# Antibody Fv variants against an iron-sulfur cluster biosynthesis protein

The target was an iron-sulfur cluster biosynthesis family protein from Paraliobacillus.

Target sequence: MNLTITEIAVEKLKALNTHNQNYLVLLYDNDGCDCSVSGIPTIRFSNNRKEKDNDVTCTEFDVIVDSFHEMFFESEVKLDFIGNVFRLSSPAGMLNPVISRKTVIKEVLA

Starting Fv, with the heavy chain (HC) and light chain (LC) each numbered sequentially: VH: EVQLVESGGGLVQPGGSLRLSCAASGFSFNSLMAHWVRQAPGKGLEWVAYIIFSPVRTSYADSVKGRFTISADTSKNTAYLQMNSLRAEDTAVYYCARADLSYGGAFVYWGQGTLVTVSS VL: DIQMTQSPSSLSASVGDRVTITCRASQSISYALAWYQQKPGKAPKLLIYSASDLASGVPSRFSGSRSGTDFTLTISSLQPEDFATYYCQQLSPSQHTFGQGTKVEIK

All structures and outcomes were computational predictions, and none was tested experimentally.

## CDR-H1 and CDR-L1

The first variant combined HC N30Y + LC Y31S. HC N30 had grazed target V37, and LC Y31 had rested against target K52. The changes lowered predicted affinity, and no reliable pose emerged. Losing the ring beside the lysine may have contributed, but the starting design remained the baseline with the cause unresolved.

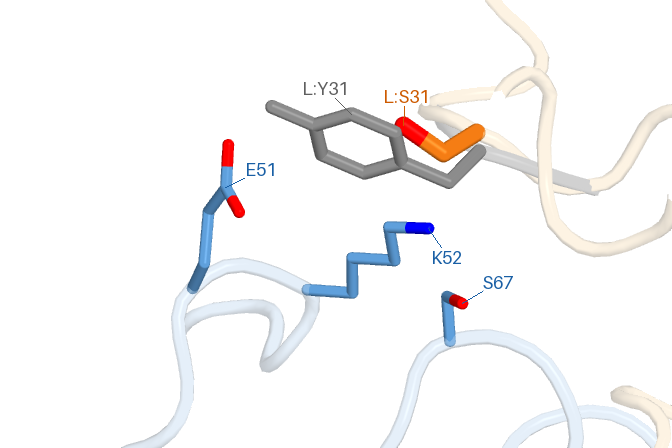
LC Y31S overlaid on the baseline pose near target E51, K52 and S67, with the old side chain gray, the new one orange and target residues blue. Each close-up shows one of several predicted models, with close polar atoms joined by dashes; a bond that most other predictions lack is treated as absent in the text.

In HC N30W + HC L32I, the same asparagine was replaced along with a leucine lying against target Y28 and F72. When assessed, the variant was predicted to bind much like the baseline and was not retained. HC I32 kept both aromatic contacts and added target S38, which HC W30 only brushed, suggesting that another aliphatic side chain could do the leucine's job.

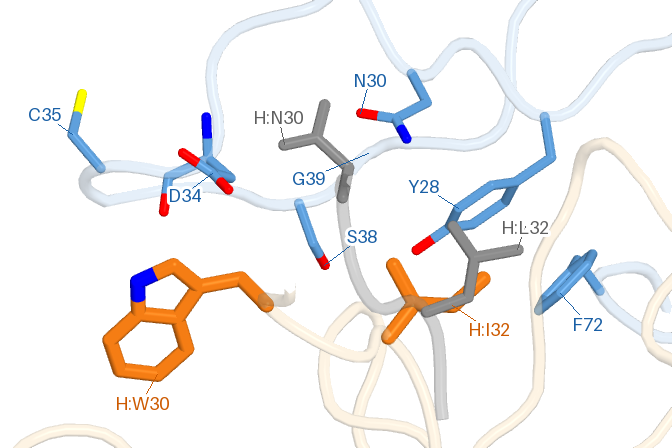
HC N30W + HC L32I near target Y28, N30, S38 and F72.

## The target's helical patch and nearby charges

HC R57L + LC S50D altered two polar contacts. HC R57 had formed a salt bridge with target E74 and a hydrogen bond to the M71 backbone, while LC S50 had met target K52 through packing and a backbone hydrogen bond. Predicted recognition was far poorer than in the baseline. No dependable pose remained, but leucine's inability to make the arginine's polar bonds was a plausible cause.

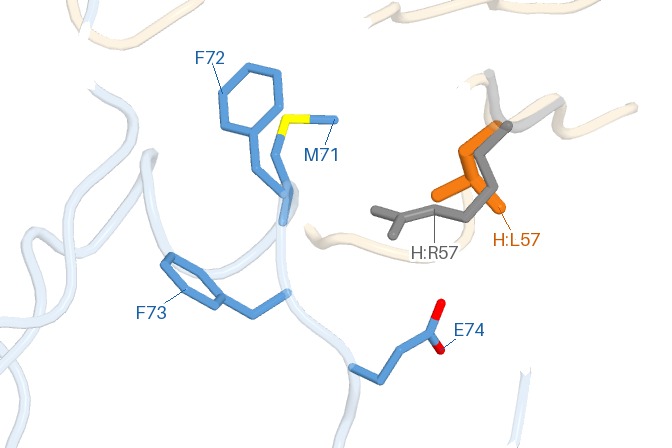
HC R57L overlaid on the baseline pose beside target M71, F72, F73 and E74.

The next variant carried HC L32I + HC I52W + HC G105R + LC S30T. HC L32 and I52 had both contacted target F72, HC G105 had skimmed target F68, and LC S30 had hydrogen-bonded to target N54. The combination was a loss for predicted binding and gave no trustworthy pose. Tryptophan may have crowded target F72, or arginine may have suited the nonpolar surface poorly.

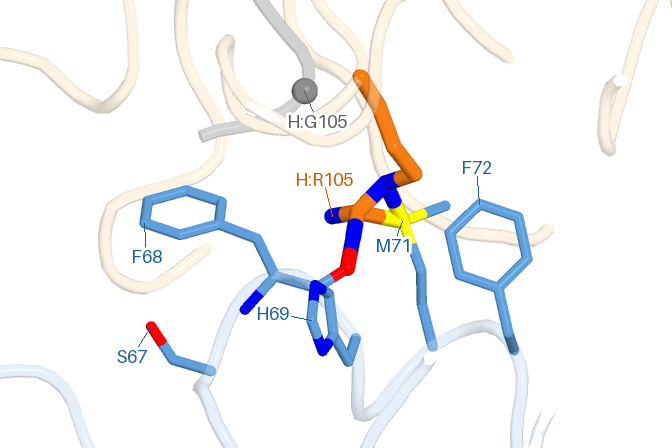
HC G105R beside target S67, F68, H69, M71 and F72.

HC R57N + HC G105R replaced the partner of target E74 and the glycine near target F68. In the model, the pair appeared unfavorable to binding, leaving the pose uncertain. Losing the salt bridge would have explained both changes at HC 57, although neither was tested alone.

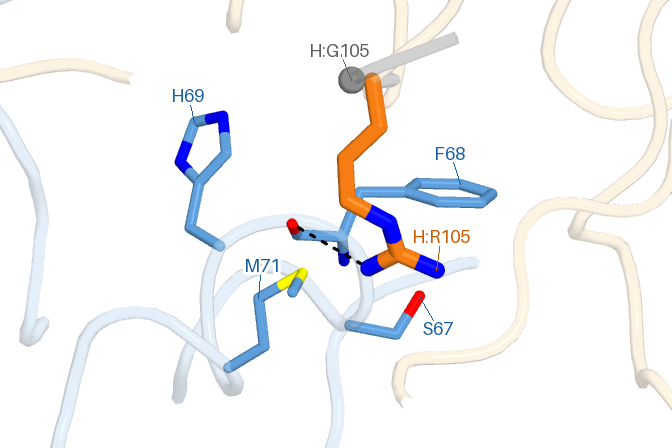
HC G105R with target S67, F68, H69 and M71.

## The rim and CDR-H2

HC F27Y + HC F53R + HC G104F + LC H96R mostly concerned marginal contacts. The HC residues had lightly touched target D34, S38 and F68, respectively, whereas LC H96 had sat against target M71. The computed effect on binding was negative. Without a credible pose, the contacts could not explain why.

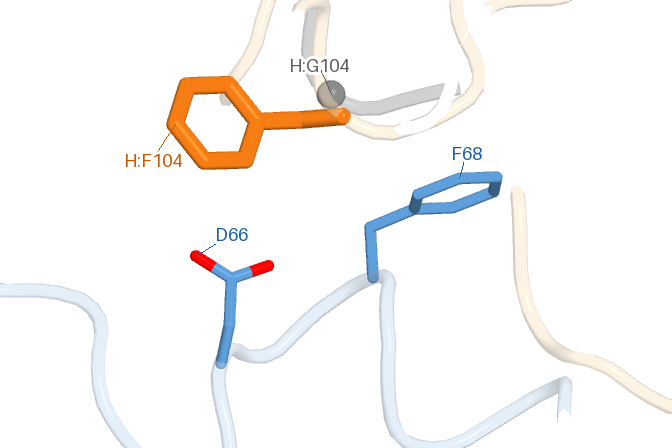
HC G104F overlaid on the baseline pose near target D66 and F68.

HC S54Y + LC D53W replaced a serine with a backbone hydrogen bond to target Y28 and an aspartate paired with target K52. Together they reduced predicted affinity, and the Fv could not be placed reliably. Removing the negative charge beside the lysine was one possible reason.

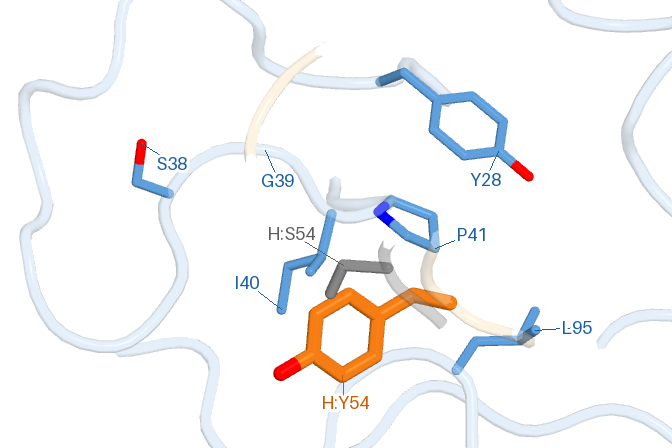
HC S54Y near target Y28, I40, P41 and L95.

HC S54Y + HC G104D changed the same serine together with a CDR-H3 glycine that had scarcely reached target F68. This variant outperformed the baseline in predicted binding and replaced it. In a shifted pose, HC Y54 lay against target A92, and HC D104 formed a salt bridge with target K52 despite the like charge of nearby D66. HC M33 moved from target M71 to F68, HC F27 settled against target V37, and HC P55 and L101 left target P41 and F68, respectively. The contrast with the preceding variant suggested that acidic partners for target K52 mattered, though the tyrosine's own contribution was unknown.

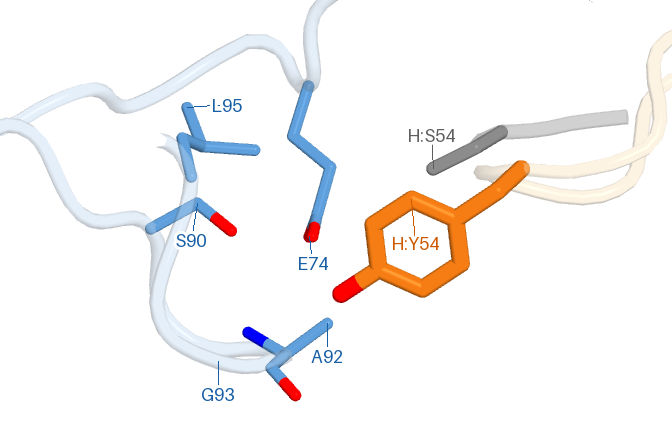
HC S54Y near target E74, A92 and L95, with the previous binder overlaid on the new pose.

## The HC loops around target Y28 and F72

On this baseline, HC F29W + HC I52L changed a phenylalanine touching target C35 and an isoleucine against target M71 and F72. Modelled recognition was far poorer, with no convincing pose. Either the larger ring or the altered branching could have spoiled a close fit.

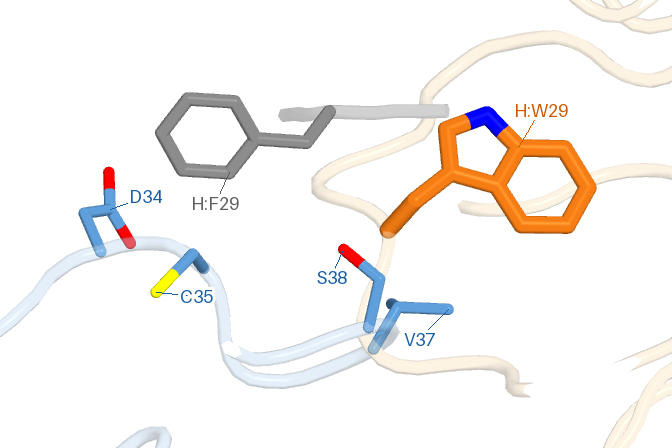
HC F29W overlaid on the baseline pose near target D34, C35, V37 and S38.

HC S28T + HC P55S + HC L101E + LC S30T followed. HC S28 had hydrogen-bonded to the target D34 backbone and LC S30 to target E51, while HC P55 had lain along target F72, F73 and E74. HC L101 had nestled among target Y28, D29, N30 and H69, its backbone bonded to that of V37. The set was a large loss for predicted binding and left the pose unresolved. Placing glutamate beside an aromatic ring and an aspartate was a likely liability.

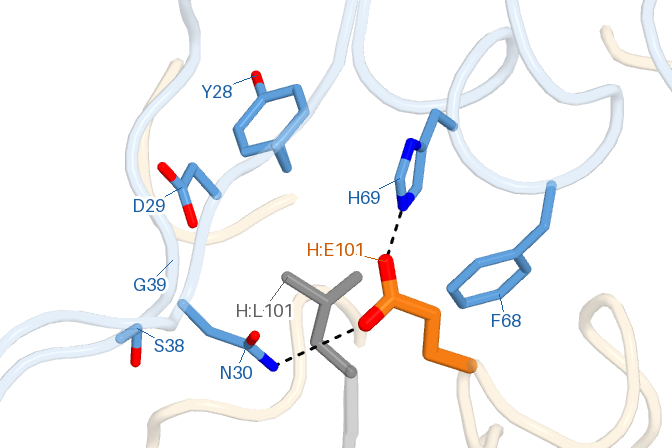
HC L101E among target Y28, D29, N30, F68 and H69.

HC F29S + HC N30V + HC L32P + LC Y31I reworked the first CDR of each chain. HC F29 had contacted target C35, HC N30 had made a backbone hydrogen bond to target S38, HC L32 had touched target Y28, S38 and F72, and LC Y31 had leaned on target K52. The combination appeared favorable to modelled binding and became the baseline.

The pose shifted again. HC V30 met target Y28 and N30, HC P32 kept target Y28 and F72, LC I31 stayed on target K52, and HC S29 only grazed target V37. HC S31 gained a backbone-to-backbone hydrogen bond with target V37, and HC M33 returned to target M71. HC Y54 traded target A92 for a backbone hydrogen bond to Y28, while HC P55 left target F72 and F73. Proline and valine may have stiffened CDR-H1 in a complementary shape, but no single change could be credited.

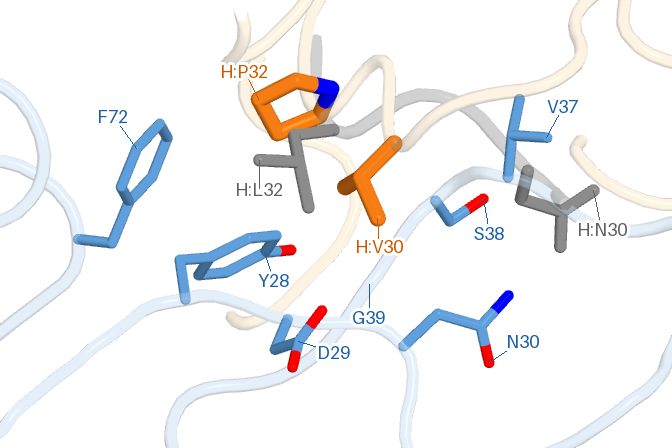
HC N30V + HC L32P near target Y28, N30, V37 and F72, with the previous binder overlaid on the new pose.

HC Y54W + HC L101Y enlarged two side chains. HC Y54 had contacted target I40, P41 and L95 and hydrogen-bonded to the L95 backbone, while HC L101 had touched target Y28, F68 and H69. The predicted effect on binding was strongly negative, and no reliable pose survived. Both sites may have lacked spare room, and tryptophan also removed the tyrosine hydroxyl.

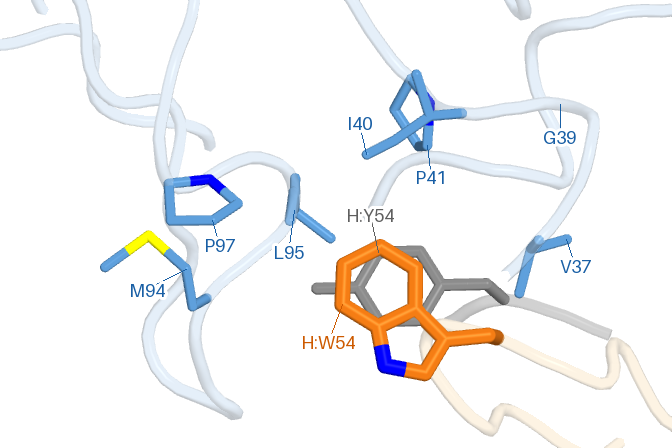
HC Y54W near target I40, P41, M94 and L95.

HC S29G + HC P32K + HC Y50M + HC F53T spanned CDR-H1 and CDR-H2. HC S29 had brushed target V37, HC P32 had lain against target Y28 and F72, and HC Y50 and F53 had covered target M71 and S38, respectively. These changes sharply lowered expected affinity. The pose was uncertain, but a charge beside the target's rings and the loss of two binder rings could each have weakened packing.

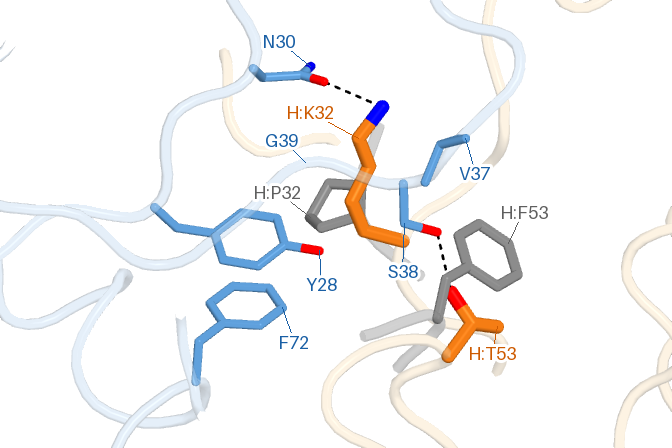
HC P32K + HC F53T near target Y28, S38 and F72.

## CDR-H3 and the LC beside target F68 and M71

HC G105L + LC A32K replaced a glycine that had hardly touched target F68 and an alanine with no steady target contact. On assessment, the variant surpassed the baseline in predicted binding and was carried forward. HC L105 packed against target F68, M71 and F72, while LC K32 lay along target S67 and F68 and hydrogen-bonded to the S67 backbone. Target F68 also exchanged HC M33 and L101 for HC D104 and LC I31. Fuller coverage of this largely nonpolar helical surface probably explained the joint gain, with leucine a more natural partner than the arginine tried earlier at HC 105.

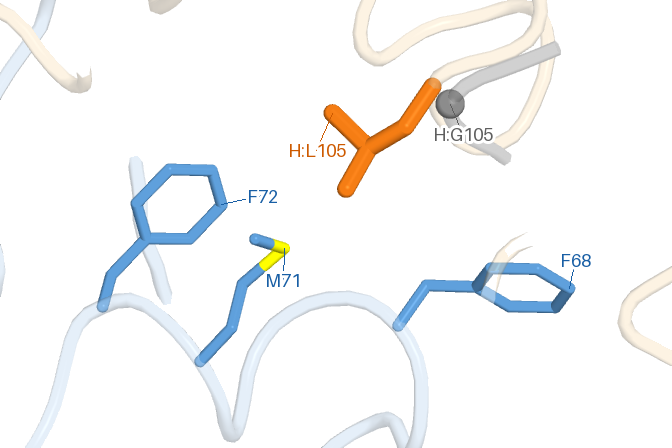
HC G105L beside target F68, M71 and F72.

HC P55I + HC D104E changed a proline resting on target P41 and L95 and the aspartate bridging to target K52. Predicted recognition was far poorer than in the baseline. HC E104 preserved the aspartate's contacts, but HC I55 made only glancing ones. The backbone hydrogen bonds of HC S31 and Y54 to target V37 and Y28 disappeared, as did HC F53's contact with target S38, although HC Y54 now packed against target Y28. This pointed tentatively to proline as a support for the loop's shape.

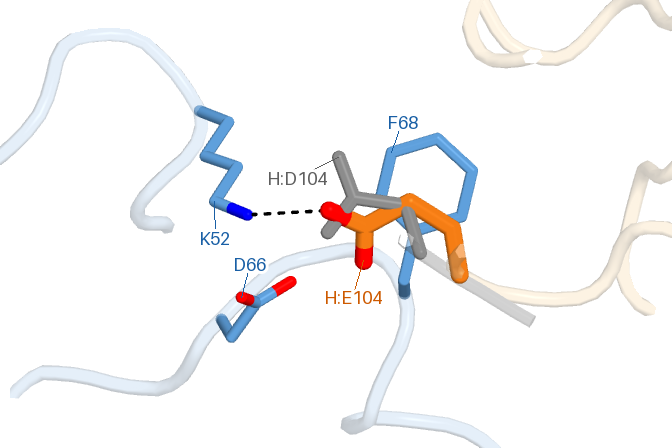
HC D104E with target K52, D66 and F68.

HC S31A + LC H96W replaced the serine whose backbone had paired with target V37 and a histidine that by then only grazed target M71. The pair was a loss for predicted binding. LC W96 packed against target M71, and HC P55 and R57 gained contacts with target A92 and F72, respectively. However, HC A31 lacked the backbone bond, HC V30 left target Y28 and N30, and HC Y54 left target I40. The loosening of CDR-H1 apparently outweighed the added contacts.

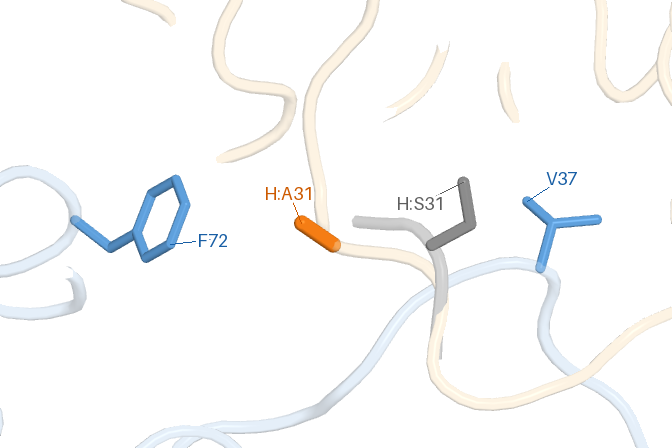
HC S31A near target V37 and F72.

## The interface as a whole

The best design carried HC F29S + HC N30V + HC L32P + HC S54Y + HC G104D + HC G105L + LC Y31I + LC A32K. It was predicted to bind far better than the starting Fv, with a confidently modelled interface.

Final sequence: VH: EVQLVESGGGLVQPGGSLRLSCAASGFSSVSPMAHWVRQAPGKGLEWVAYIIFYPVRTSYADSVKGRFTISADTSKNTAYLQMNSLRAEDTAVYYCARADLSYDLAFVYWGQGTLVTVSS VL: DIQMTQSPSSLSASVGDRVTITCRASQSISIKLAWYQQKPGKAPKLLIYSASDLASGVPSRFSGSRSGTDFTLTISSLQPEDFATYYCQQLSPSQHTFGQGTKVEIK

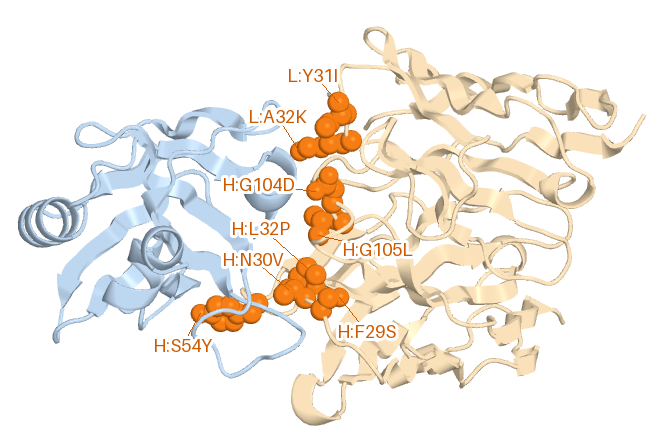
The final complex, with the target pale blue, the binder pale orange and side chains differing from the start shown as orange spheres.

The predictions favored nonpolar coverage of target F68, M71 and F72, supplied by HC M33, Y50, I52 and L105 and LC I31 and P93, with LC K32 reaching the adjacent backbone. Around target Y28 they favored compact nonpolar residues at HC 30 and 32, leucine at HC 101, and a CDR-H1 backbone paired with target V37. Tyrosine and proline at HC 54 and 55 suited the surface around target P41 and L95, where the tyrosine also hydrogen-bonded to the backbone. Complementary charges flanked the helical patch, with HC R57 facing target E74 and HC D104 facing target K52.

Because changes always came in groups, these preferences remained inferences. The predictions disfavored variants that put charge at HC 32, 101 or 105, removed the salt bridge to target E74, replaced HC I52 or P55, or enlarged HC Y54 and L101 together.